# Mutating a minibinder against a Streptomyces acyl-CoA dehydrogenase

The target is an acyl-CoA dehydrogenase from Streptomyces.

Target sequence: MTDQPTYTPFPDYTQEDIDALVSFIQARVKPLRDAARYDSEDFKAFQALLDVTVHIKGAAQSELKQGDSPSLEFHHLALAARQWDDHADFLPAWKPYG

Starting binder sequence: MSEEERYLLRFLKAVRAGDEKEAEKALEEWVLEELKKLGREKLDEVIENKQKFAREFFGRYEKDPDYRRYLALLAERLLRRIKRRLRRIFESQ

Co-folded model of the target and the binder:
Amino acid sequence: MTDQPTYTPFPDYTQEDIDALVSFIQARVKPLRDAARYDSEDFKAFQALLDVTVHIKGAAQSELKQGDSPSLEFHHLALAARQWDDHADFLPAWKPYG
Amino acid sequence: MSEEERYLLRFLKAVRAGDEKEAEKALEEWVLEELKKLGREKLDEVIENKQKFAREFFGRYEKDPDYRRYLALLAERLLRRIKRRLRRIFESQ
Repeated sequence: MTDQPTYTPFPDYTQEDIDALVSFIQARVKPLRDAARYDSEDFKAFQALLDVTVHIKGAAQSELKQGDSPSLEFHHLALAARQWDDHADFLPAWKPYG
Repeated sequence: MSEEERYLLRFLKAVRAGDEKEAEKALEEWVLEELKKLGREKLDEVIENKQKFAREFFGRYEKDPDYRRYLALLAERLLRRIKRRLRRIFESQ
């Protein structure tokens, strides 16, 4: 069945879907940043990830305001979130490839 | 290689070069060529069929599952924008 060429529409995501994914990422990363020594390399890496996450959230919101799907932004956020795909709060919809 | 695949390879080349205007232009020309054959009233059908074709093409063509999903999502978004722009143009005439 799965080896046949078939078309499956991309999911359409809401603001709520984007917010949940972003909140999950922030919940994983903010404690790591806060535990790192200020201005250390680890602090900088965690802060950079948080800043990019907020930027991508803003891009998703812009797409929704234009009446467009934020599926591309969701894809990028899900790439970050899947590092924690074994976490109890992780949703299977965020990992479309299994 | 089909004419449709040539448009999508042109799109892919533009994406790899960071040339967003050329990427969208490739998709728009692909749409307009089909509309010449089928008529303007088929706009929605043409866009949907091209979104489906692009997703299937990149699923076969690109090995990295993350990158092929990115390409399909980008093509779908640009085709939706092209649909809206052409609809406004056609309805204003």

All the structures and binding outcomes that follow are computed, and none is measured.

## Trial 1: Leu73 to Gln

Leu73, in the binder's fourth helix, nestles against the target's Phe10, Ser71, Leu72 and His75. Can glutamine, similar in size but polar, take its place?

Prediction: The modelled interaction gets much weaker, and no reliable pose emerges. Burying an amide among these partly nonpolar neighbours is probably costly.

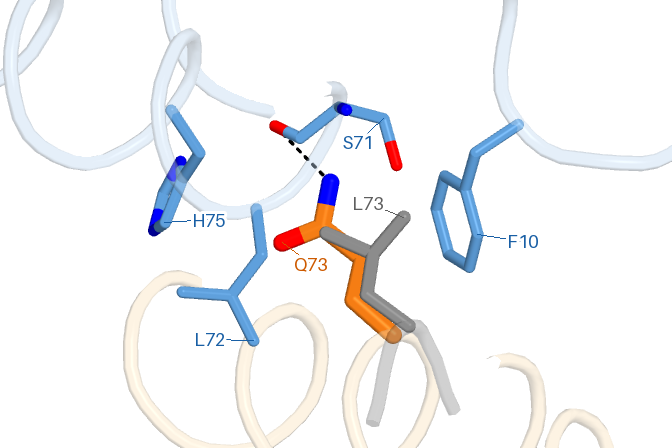
Leu73 to Gln, with the old side chain gray, the new one orange, and target Phe10, Ser71, Leu72 and His75 blue. These views use one predicted model apiece and draw its polar contacts as dashes; only those that persist from model to model count as bonds in the text.

## Trial 2: Lys52 to Glu and Ala72 to Pro

Binder Lys52, in helix 3, leans on target Tyr7, while binder Ala72, in helix 4, touches target Phe10. What follows from glutamate at 52 and proline at 72?

Prediction: The pair is computed to be very unfavorable, leaving the binder's placement uncertain. Proline may distort helix 4, though its effect cannot be separated from the charge reversal.

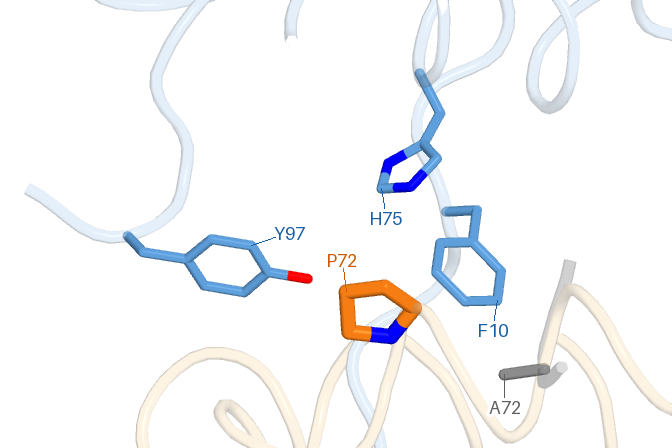
Ala72 to Pro, laid onto the earlier pose beside target Phe10, His75 and Tyr97.

## Trial 3: Arg55 to Lys and Arg77 to Met

Binder Arg55, in helix 3, lies against target Tyr7, Thr8 and Phe10 and hydrogen-bonds to the Thr8 backbone. Binder Arg77, in helix 4, forms salt bridges with target Glu63 and Glu73, touches Leu72 and bonds to the Ser69 backbone. How do lysine and methionine compare?

Prediction: They come out far behind in the prediction, with no dependable pose. Methionine cannot form salt bridges, a plausible cause, although lysine may contribute.

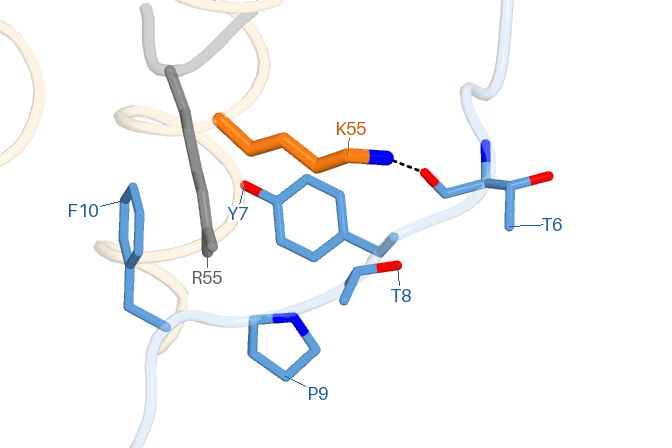
Arg55 to Lys beside target Thr6 through Phe10.

## Trial 4: Tyr70 to Asn

The binder's Tyr70, in helix 4, rests on target Leu72 and His76. What if a small amide replaces the ring?

Prediction: The mutation is predicted to be harmless, but offers no gain and is not kept. Asn70 hydrogen-bonds to target His76, which may offset the lost packing.

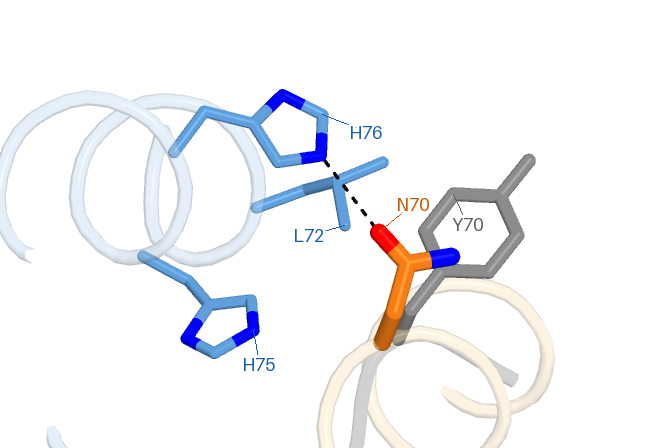
Tyr70 to Asn beside target Leu72, His75 and His76.

## Trial 5: Arg55 to Gln

Binder Arg55 spans target Tyr7, Thr8 and Phe10. What happens when it becomes a shorter, neutral glutamine?

Prediction: Modelled binding stays about the same, and the starting design remains the best so far. Gln55 touches only Tyr7, while binder Pro65 and Asp66 gain contacts with target Tyr97. A positive charge at 55 appears dispensable.

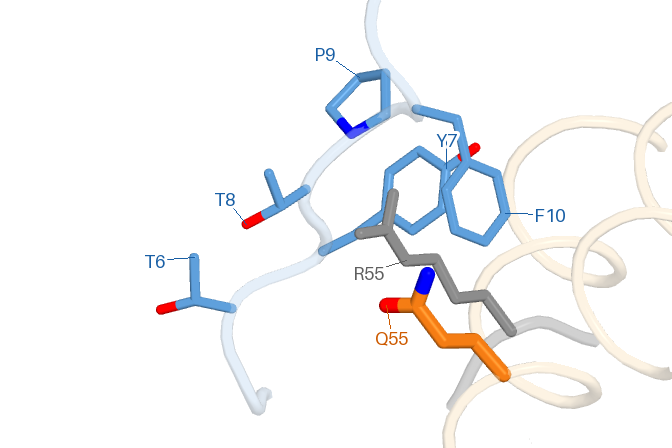
Arg55 to Gln beside target Thr6 through Phe10.

## Trial 6: Leu73 to Phe

Does the space around binder Leu73, lined by target Phe10, Ser71, Leu72 and His75, suit a larger hydrophobic residue?

Prediction: Phenylalanine is predicted to weaken binding greatly, and no trustworthy pose results. Together with the glutamine result, this suggests that the site selects for shape as well as nonpolar character.

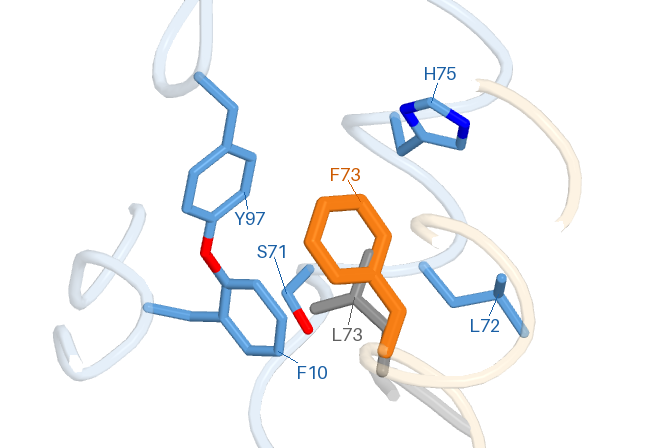
Leu73 to Phe among target Phe10, Ser71, Leu72, His75 and Tyr97.

## Trial 7: Lys52 to Ala

The long, charged side chain of binder Lys52 contacts target Tyr7. What does trimming it to a methyl group do?

Prediction: The modelled interaction gets stronger, making this the best design so far, and Ala52 is carried forward. Alanine still touches Tyr7, and target Tyr97 gains packing from binder Pro65 and a hydrogen bond from binder Asp66. A small residue may let helix 3 settle more comfortably against the target's N-terminal segment.

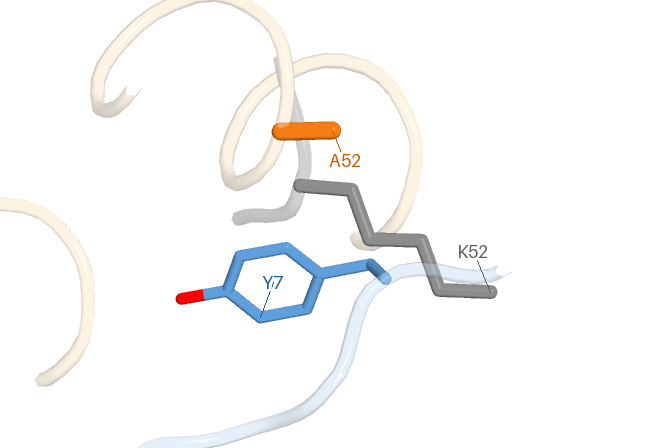
Lys52 to Ala beside target Tyr7.

## Trial 8: Glu48 to Trp and Gln51 to Ile

In the best design so far, binder Glu48 and Gln51, in helix 3, both touch target Tyr7. Does that ring prefer tryptophan and isoleucine as neighbours?

Prediction: The pair is computed to be strongly unfavorable. Both new residues touch Tyr7, and Trp48 also reaches target Pro5, so the contacts do not explain the loss.

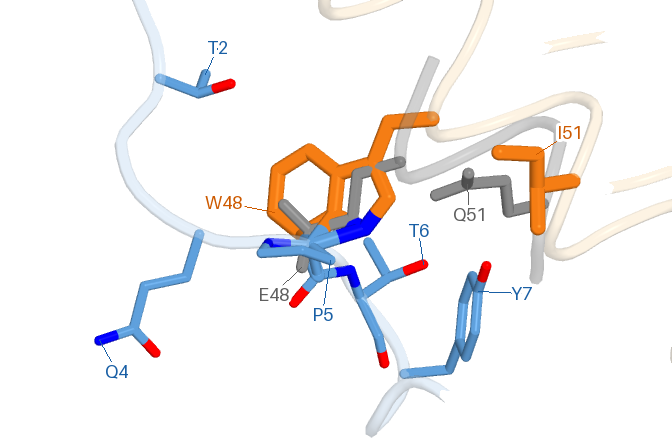
Glu48 to Trp and Gln51 to Ile near target Gln4, Pro5 and Tyr7.

## Trial 9: Ala52 to Tyr and Glu76 to Leu

Binder Ala52 touches target Tyr7. Binder Glu76, in helix 4, lies against target Tyr7 and Phe10, hydrogen-bonding to Tyr7 and the Phe10 backbone. How do tyrosine at 52 and leucine at 76 fare?

Prediction: They come out behind in the prediction. Tyr52 touches target Pro5 and Tyr7, but binder Glu48 and Gln51 lose their hold on Tyr7, and Leu76 keeps only the Phe10 packing. Crowding at 52, lost hydrogen bonds at 76, or both could be responsible.

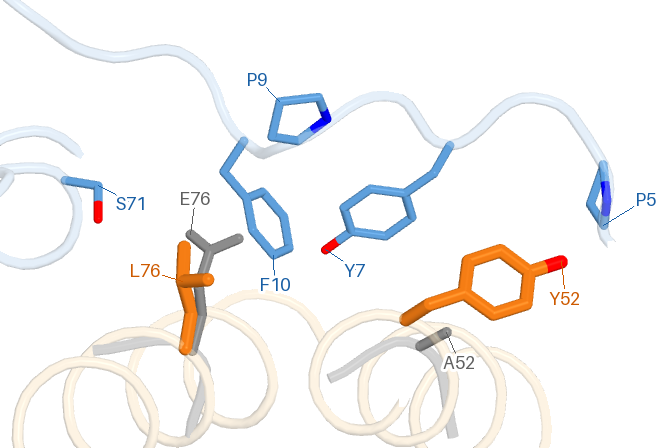
Ala52 to Tyr and Glu76 to Leu near target Pro5, Tyr7 and Phe10.

## Trial 10: Leu73 to Phe, with Ala52 present

Binder Leu73 still meets target Phe10, Ser71, Leu72 and His75. Is phenylalanine received differently in the design carrying Ala52?

Prediction: Again the modelled interaction gets far weaker, without a reliable pose. The apparent mismatch in shape persists with either residue at 52.

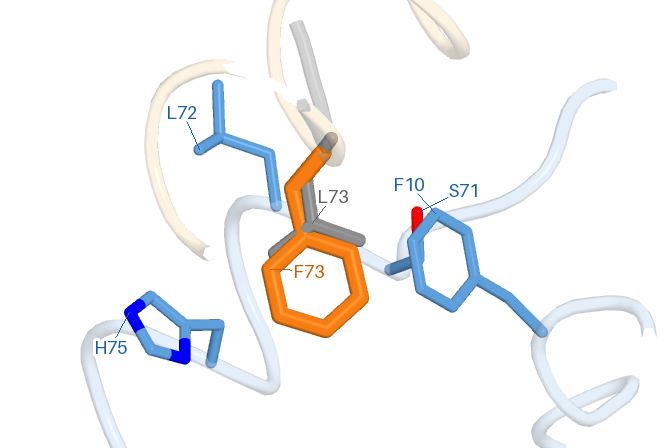
Leu73 to Phe among target Phe10, Ser71, Leu72 and His75.

## Trial 11: Asp66 to Glu and Tyr70 to Phe

Binder Asp66, in helix 4, pairs with target Arg82, touches Leu79, and hydrogen-bonds to Tyr97 and, through its own backbone, to His75. Binder Tyr70 rests on target Leu72 and His76. What comes of lengthening the acid and removing the ring's hydroxyl?

Prediction: These conservative mutations are predicted to be very harmful together. Glu66 keeps the salt bridge and touches Leu79 and Tyr97 but loses both hydrogen bonds, and Phe70 loses His76. A new bond from the binder's Pro65 backbone to Tyr97 apparently cannot compensate. Precise geometry may matter here, though neither mutation is tested alone.

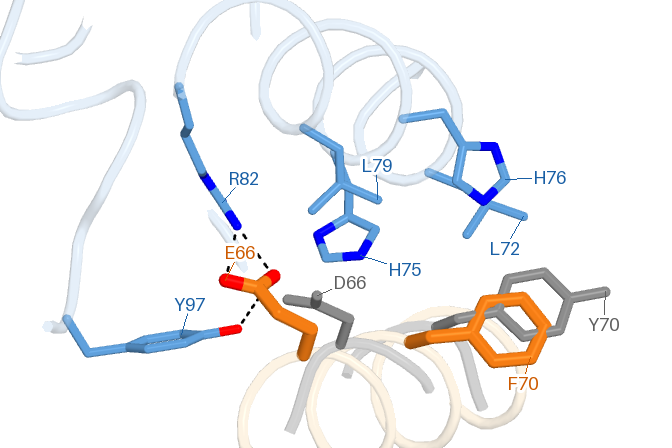
Asp66 to Glu and Tyr70 to Phe facing target Leu72, His75, His76, Leu79, Arg82 and Tyr97.

## Trial 12: Arg55 to Tyr and Arg77 to Gln

Binder Arg55 now hydrogen-bonds to target Tyr7 and the Thr8 backbone and touches Phe10. Binder Arg77 bridges target Glu63 and Glu73. Can tyrosine and glutamine, respectively, serve instead?

Prediction: The variant falls far behind in the prediction and cannot be placed with confidence. Since position 55 tolerates losing its charge in trial 5, suspicion falls on the lost Arg77 salt bridges, but tyrosine's bulk could also matter.

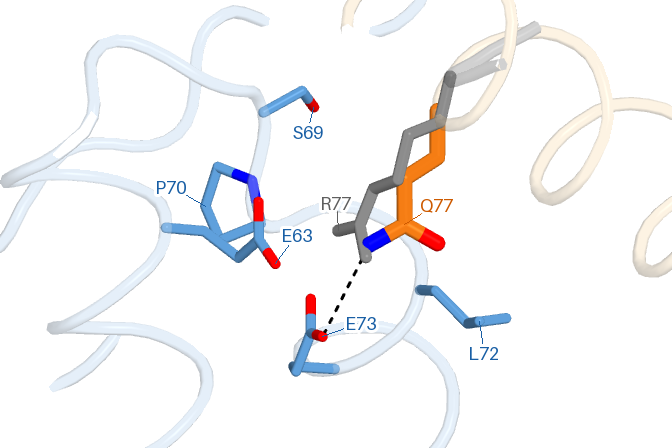
Arg77 to Gln near target Glu63, Ser69, Leu72 and Glu73.

## Trial 13: Arg77 to Asn and Arg80 to Gln

Binder Arg77 engages target Glu63, Ser69, Leu72 and Glu73, whereas binder Arg80, a turn further along helix 4, only grazes Ser69. What if both become neutral amides?

Prediction: Binding is predicted to weaken sharply, and the pose is uncertain. Every variant lacking Arg77 fares this way, which suggests that this acidic patch needs a positive partner, although each carries a second mutation.

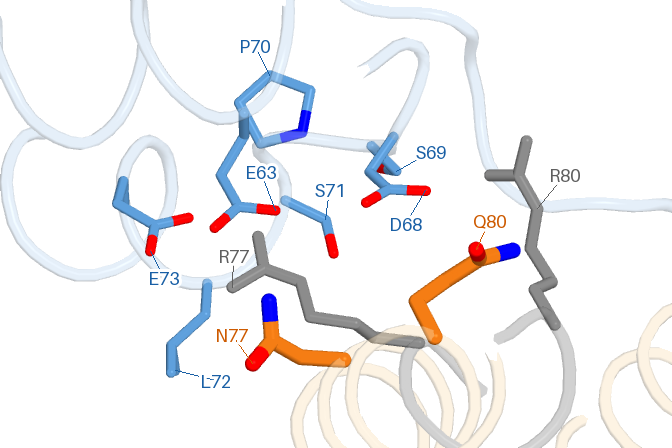
Arg77 to Asn and Arg80 to Gln near target Glu63, Asp68, Ser69 and Glu73.

## Trial 14: Arg81 to Met

Binder Arg81, also in helix 4, forms a salt bridge with target Glu63. With binder Arg77 already serving that glutamate, can methionine stand in?

Prediction: This mutation alone is computed to be highly unfavorable, with no convincing pose. Methionine keeps much of arginine's length, so the charged tip is probably what counts.

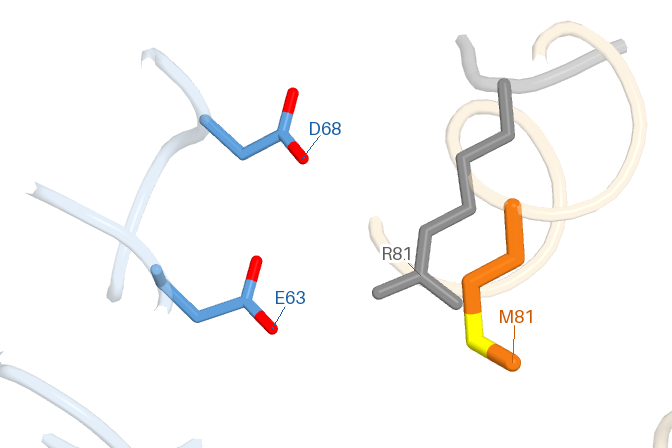
Arg81 to Met near target Glu63 and Asp68.

## Trial 15: Asp66 to Phe and Arg69 to Asn

Binder Asp66 engages target His75, Leu79, Arg82 and Tyr97, and its helix 4 neighbour Arg69 lies along target Phe10, His75 and Tyr97. What do a ring at 66 and a short amide at 69 bring?

Prediction: The modelled interaction gets much weaker, and no clear pose remains. Phenylalanine cannot pair with Arg82 and asparagine lacks arginine's reach, so either may be at fault.

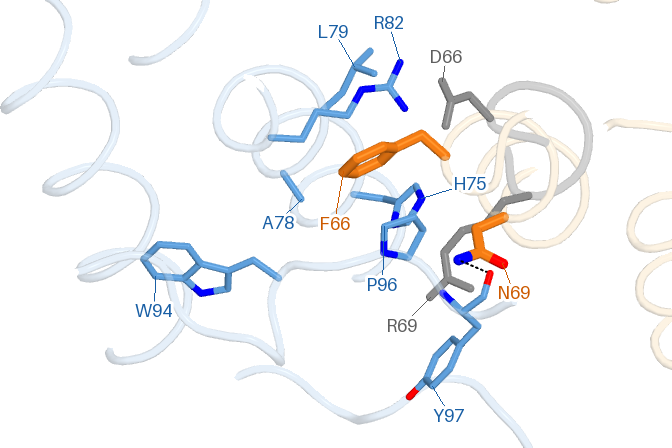
Asp66 to Phe and Arg69 to Asn near target His75, Leu79, Arg82 and Tyr97.

## Trial 16: Arg55 to Gln and Glu76 to Asp

Binder Arg55 and Glu76 both contact target Tyr7 and Phe10, and they bond to the backbones of Thr8 and Phe10, respectively. What happens when both are shortened?

Prediction: The pair is predicted to strengthen binding, and both mutations join the best design so far. Gln55 keeps the Tyr7 packing and the Thr8 bond, while Asp76 touches both rings and bonds to Tyr7 but releases the Phe10 backbone. Binder Ala52 and Phe53 newly reach target Thr6 and Pro5, respectively, so shorter side chains may allow a closer fit. Gln55 alone is neutral in trial 5, but that design lacks Ala52, so the credit stays with the pair.

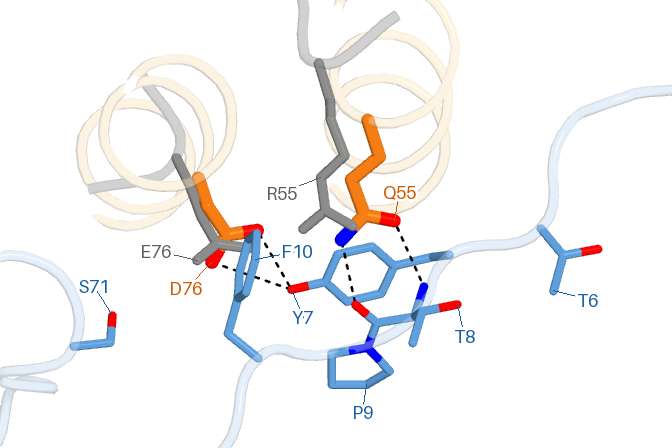
Arg55 to Gln and Glu76 to Asp beside target Thr6 through Phe10 and Ser71.

## Trial 17: Glu48 to Asp

Binder Glu48 lies against target Tyr7. What does shortening this acid do?

Prediction: Aspartate comes out behind in the prediction. It only brushes Tyr7, although binder Asn49 gains a contact with target Gln4. The charge is unchanged, so lost reach is the likely cause.

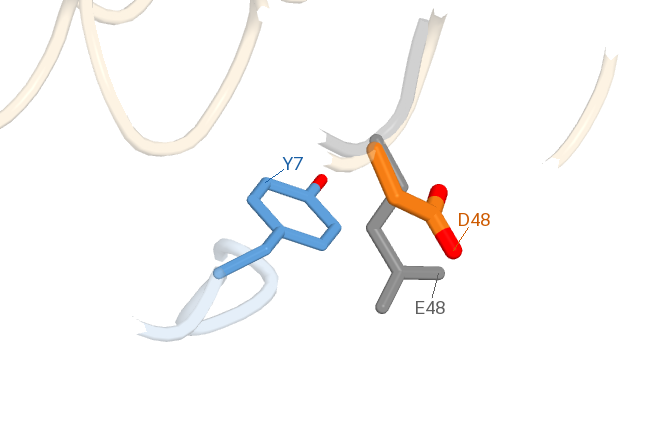
Glu48 to Asp beside target Tyr7.

## Trial 18: Asp66 to Gln and Leu73 to Glu

Binder Asp66 pairs with target Arg82, and binder Leu73 sits among target Phe10, Ser71, Leu72 and His75. What if 66 becomes neutral and 73 acidic?

Prediction: The combination is predicted to be severely harmful, and the pose is unreliable. Burying a charge at 73 is probably costly, and losing the salt bridge at 66 may add to the cost.

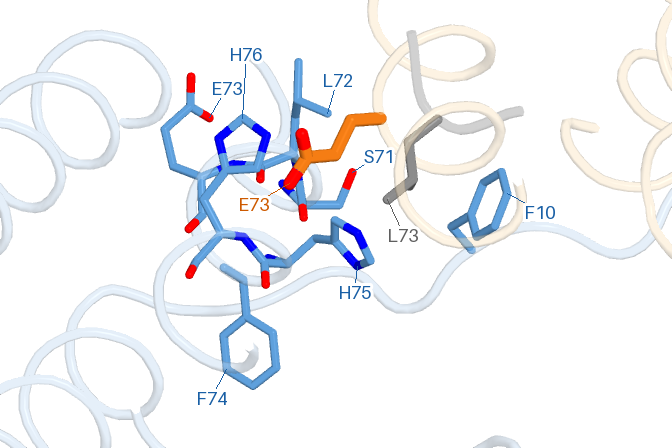
Leu73 to Glu, laid onto the earlier pose among target Phe10, Ser71, Leu72 and His75.

## The final design and what the target wants

The best design overall comes from trial 16 and carries Lys52 to Ala, Arg55 to Gln and Glu76 to Asp. It comes out far ahead of the start in the prediction, with a confidently modelled interface.

Final binder sequence: MSEEERYLLRFLKAVRAGDEKEAEKALEEWVLEELKKLGREKLDEVIENKQAFAQEFFGRYEKDPDYRRYLALLADRLLRRIKRRLRRIFESQ

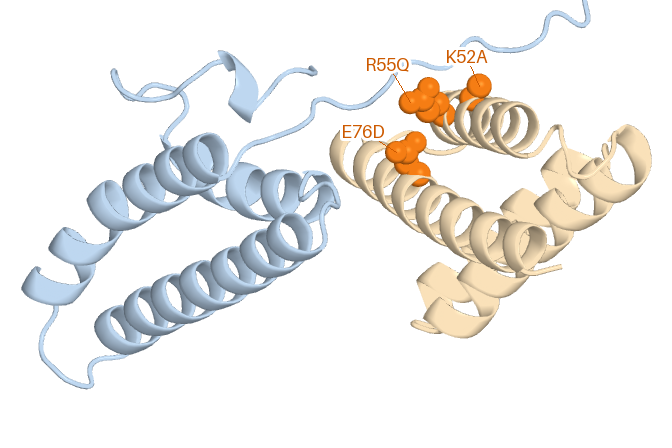
The final complex, with the target pale blue, the binder pale orange, and binder Ala52, Gln55 and Asp76 as orange spheres.

The predictions favor a binder anchored by helix 4. Leucine suits binder position 73, against target Phe10, Leu72 and His75. Arginines at binder 77 and 81 complement the acidic patch of target Glu63 and Glu73, with the clearest evidence for 81. Binder Arg84 pairs with target Asp68 but is untested. Binder Asp66, facing target Arg82, and the long Arg69 seem worth keeping, though they are changed only in pairs. Binder position 70 accepts tyrosine or asparagine.

Around target Tyr7 and Phe10, the predictions favor compact binder side chains: alanine at 52, and glutamine at 55 together with aspartate at 76. Position 48 does better with glutamate's reach than with aspartate.

The predictions argue against polar or aromatic replacements for binder Leu73, against neutralizing binder Arg77 or Arg81, and, less certainly, against proline within helix 4 or bulky hydrophobic residues around target Tyr7.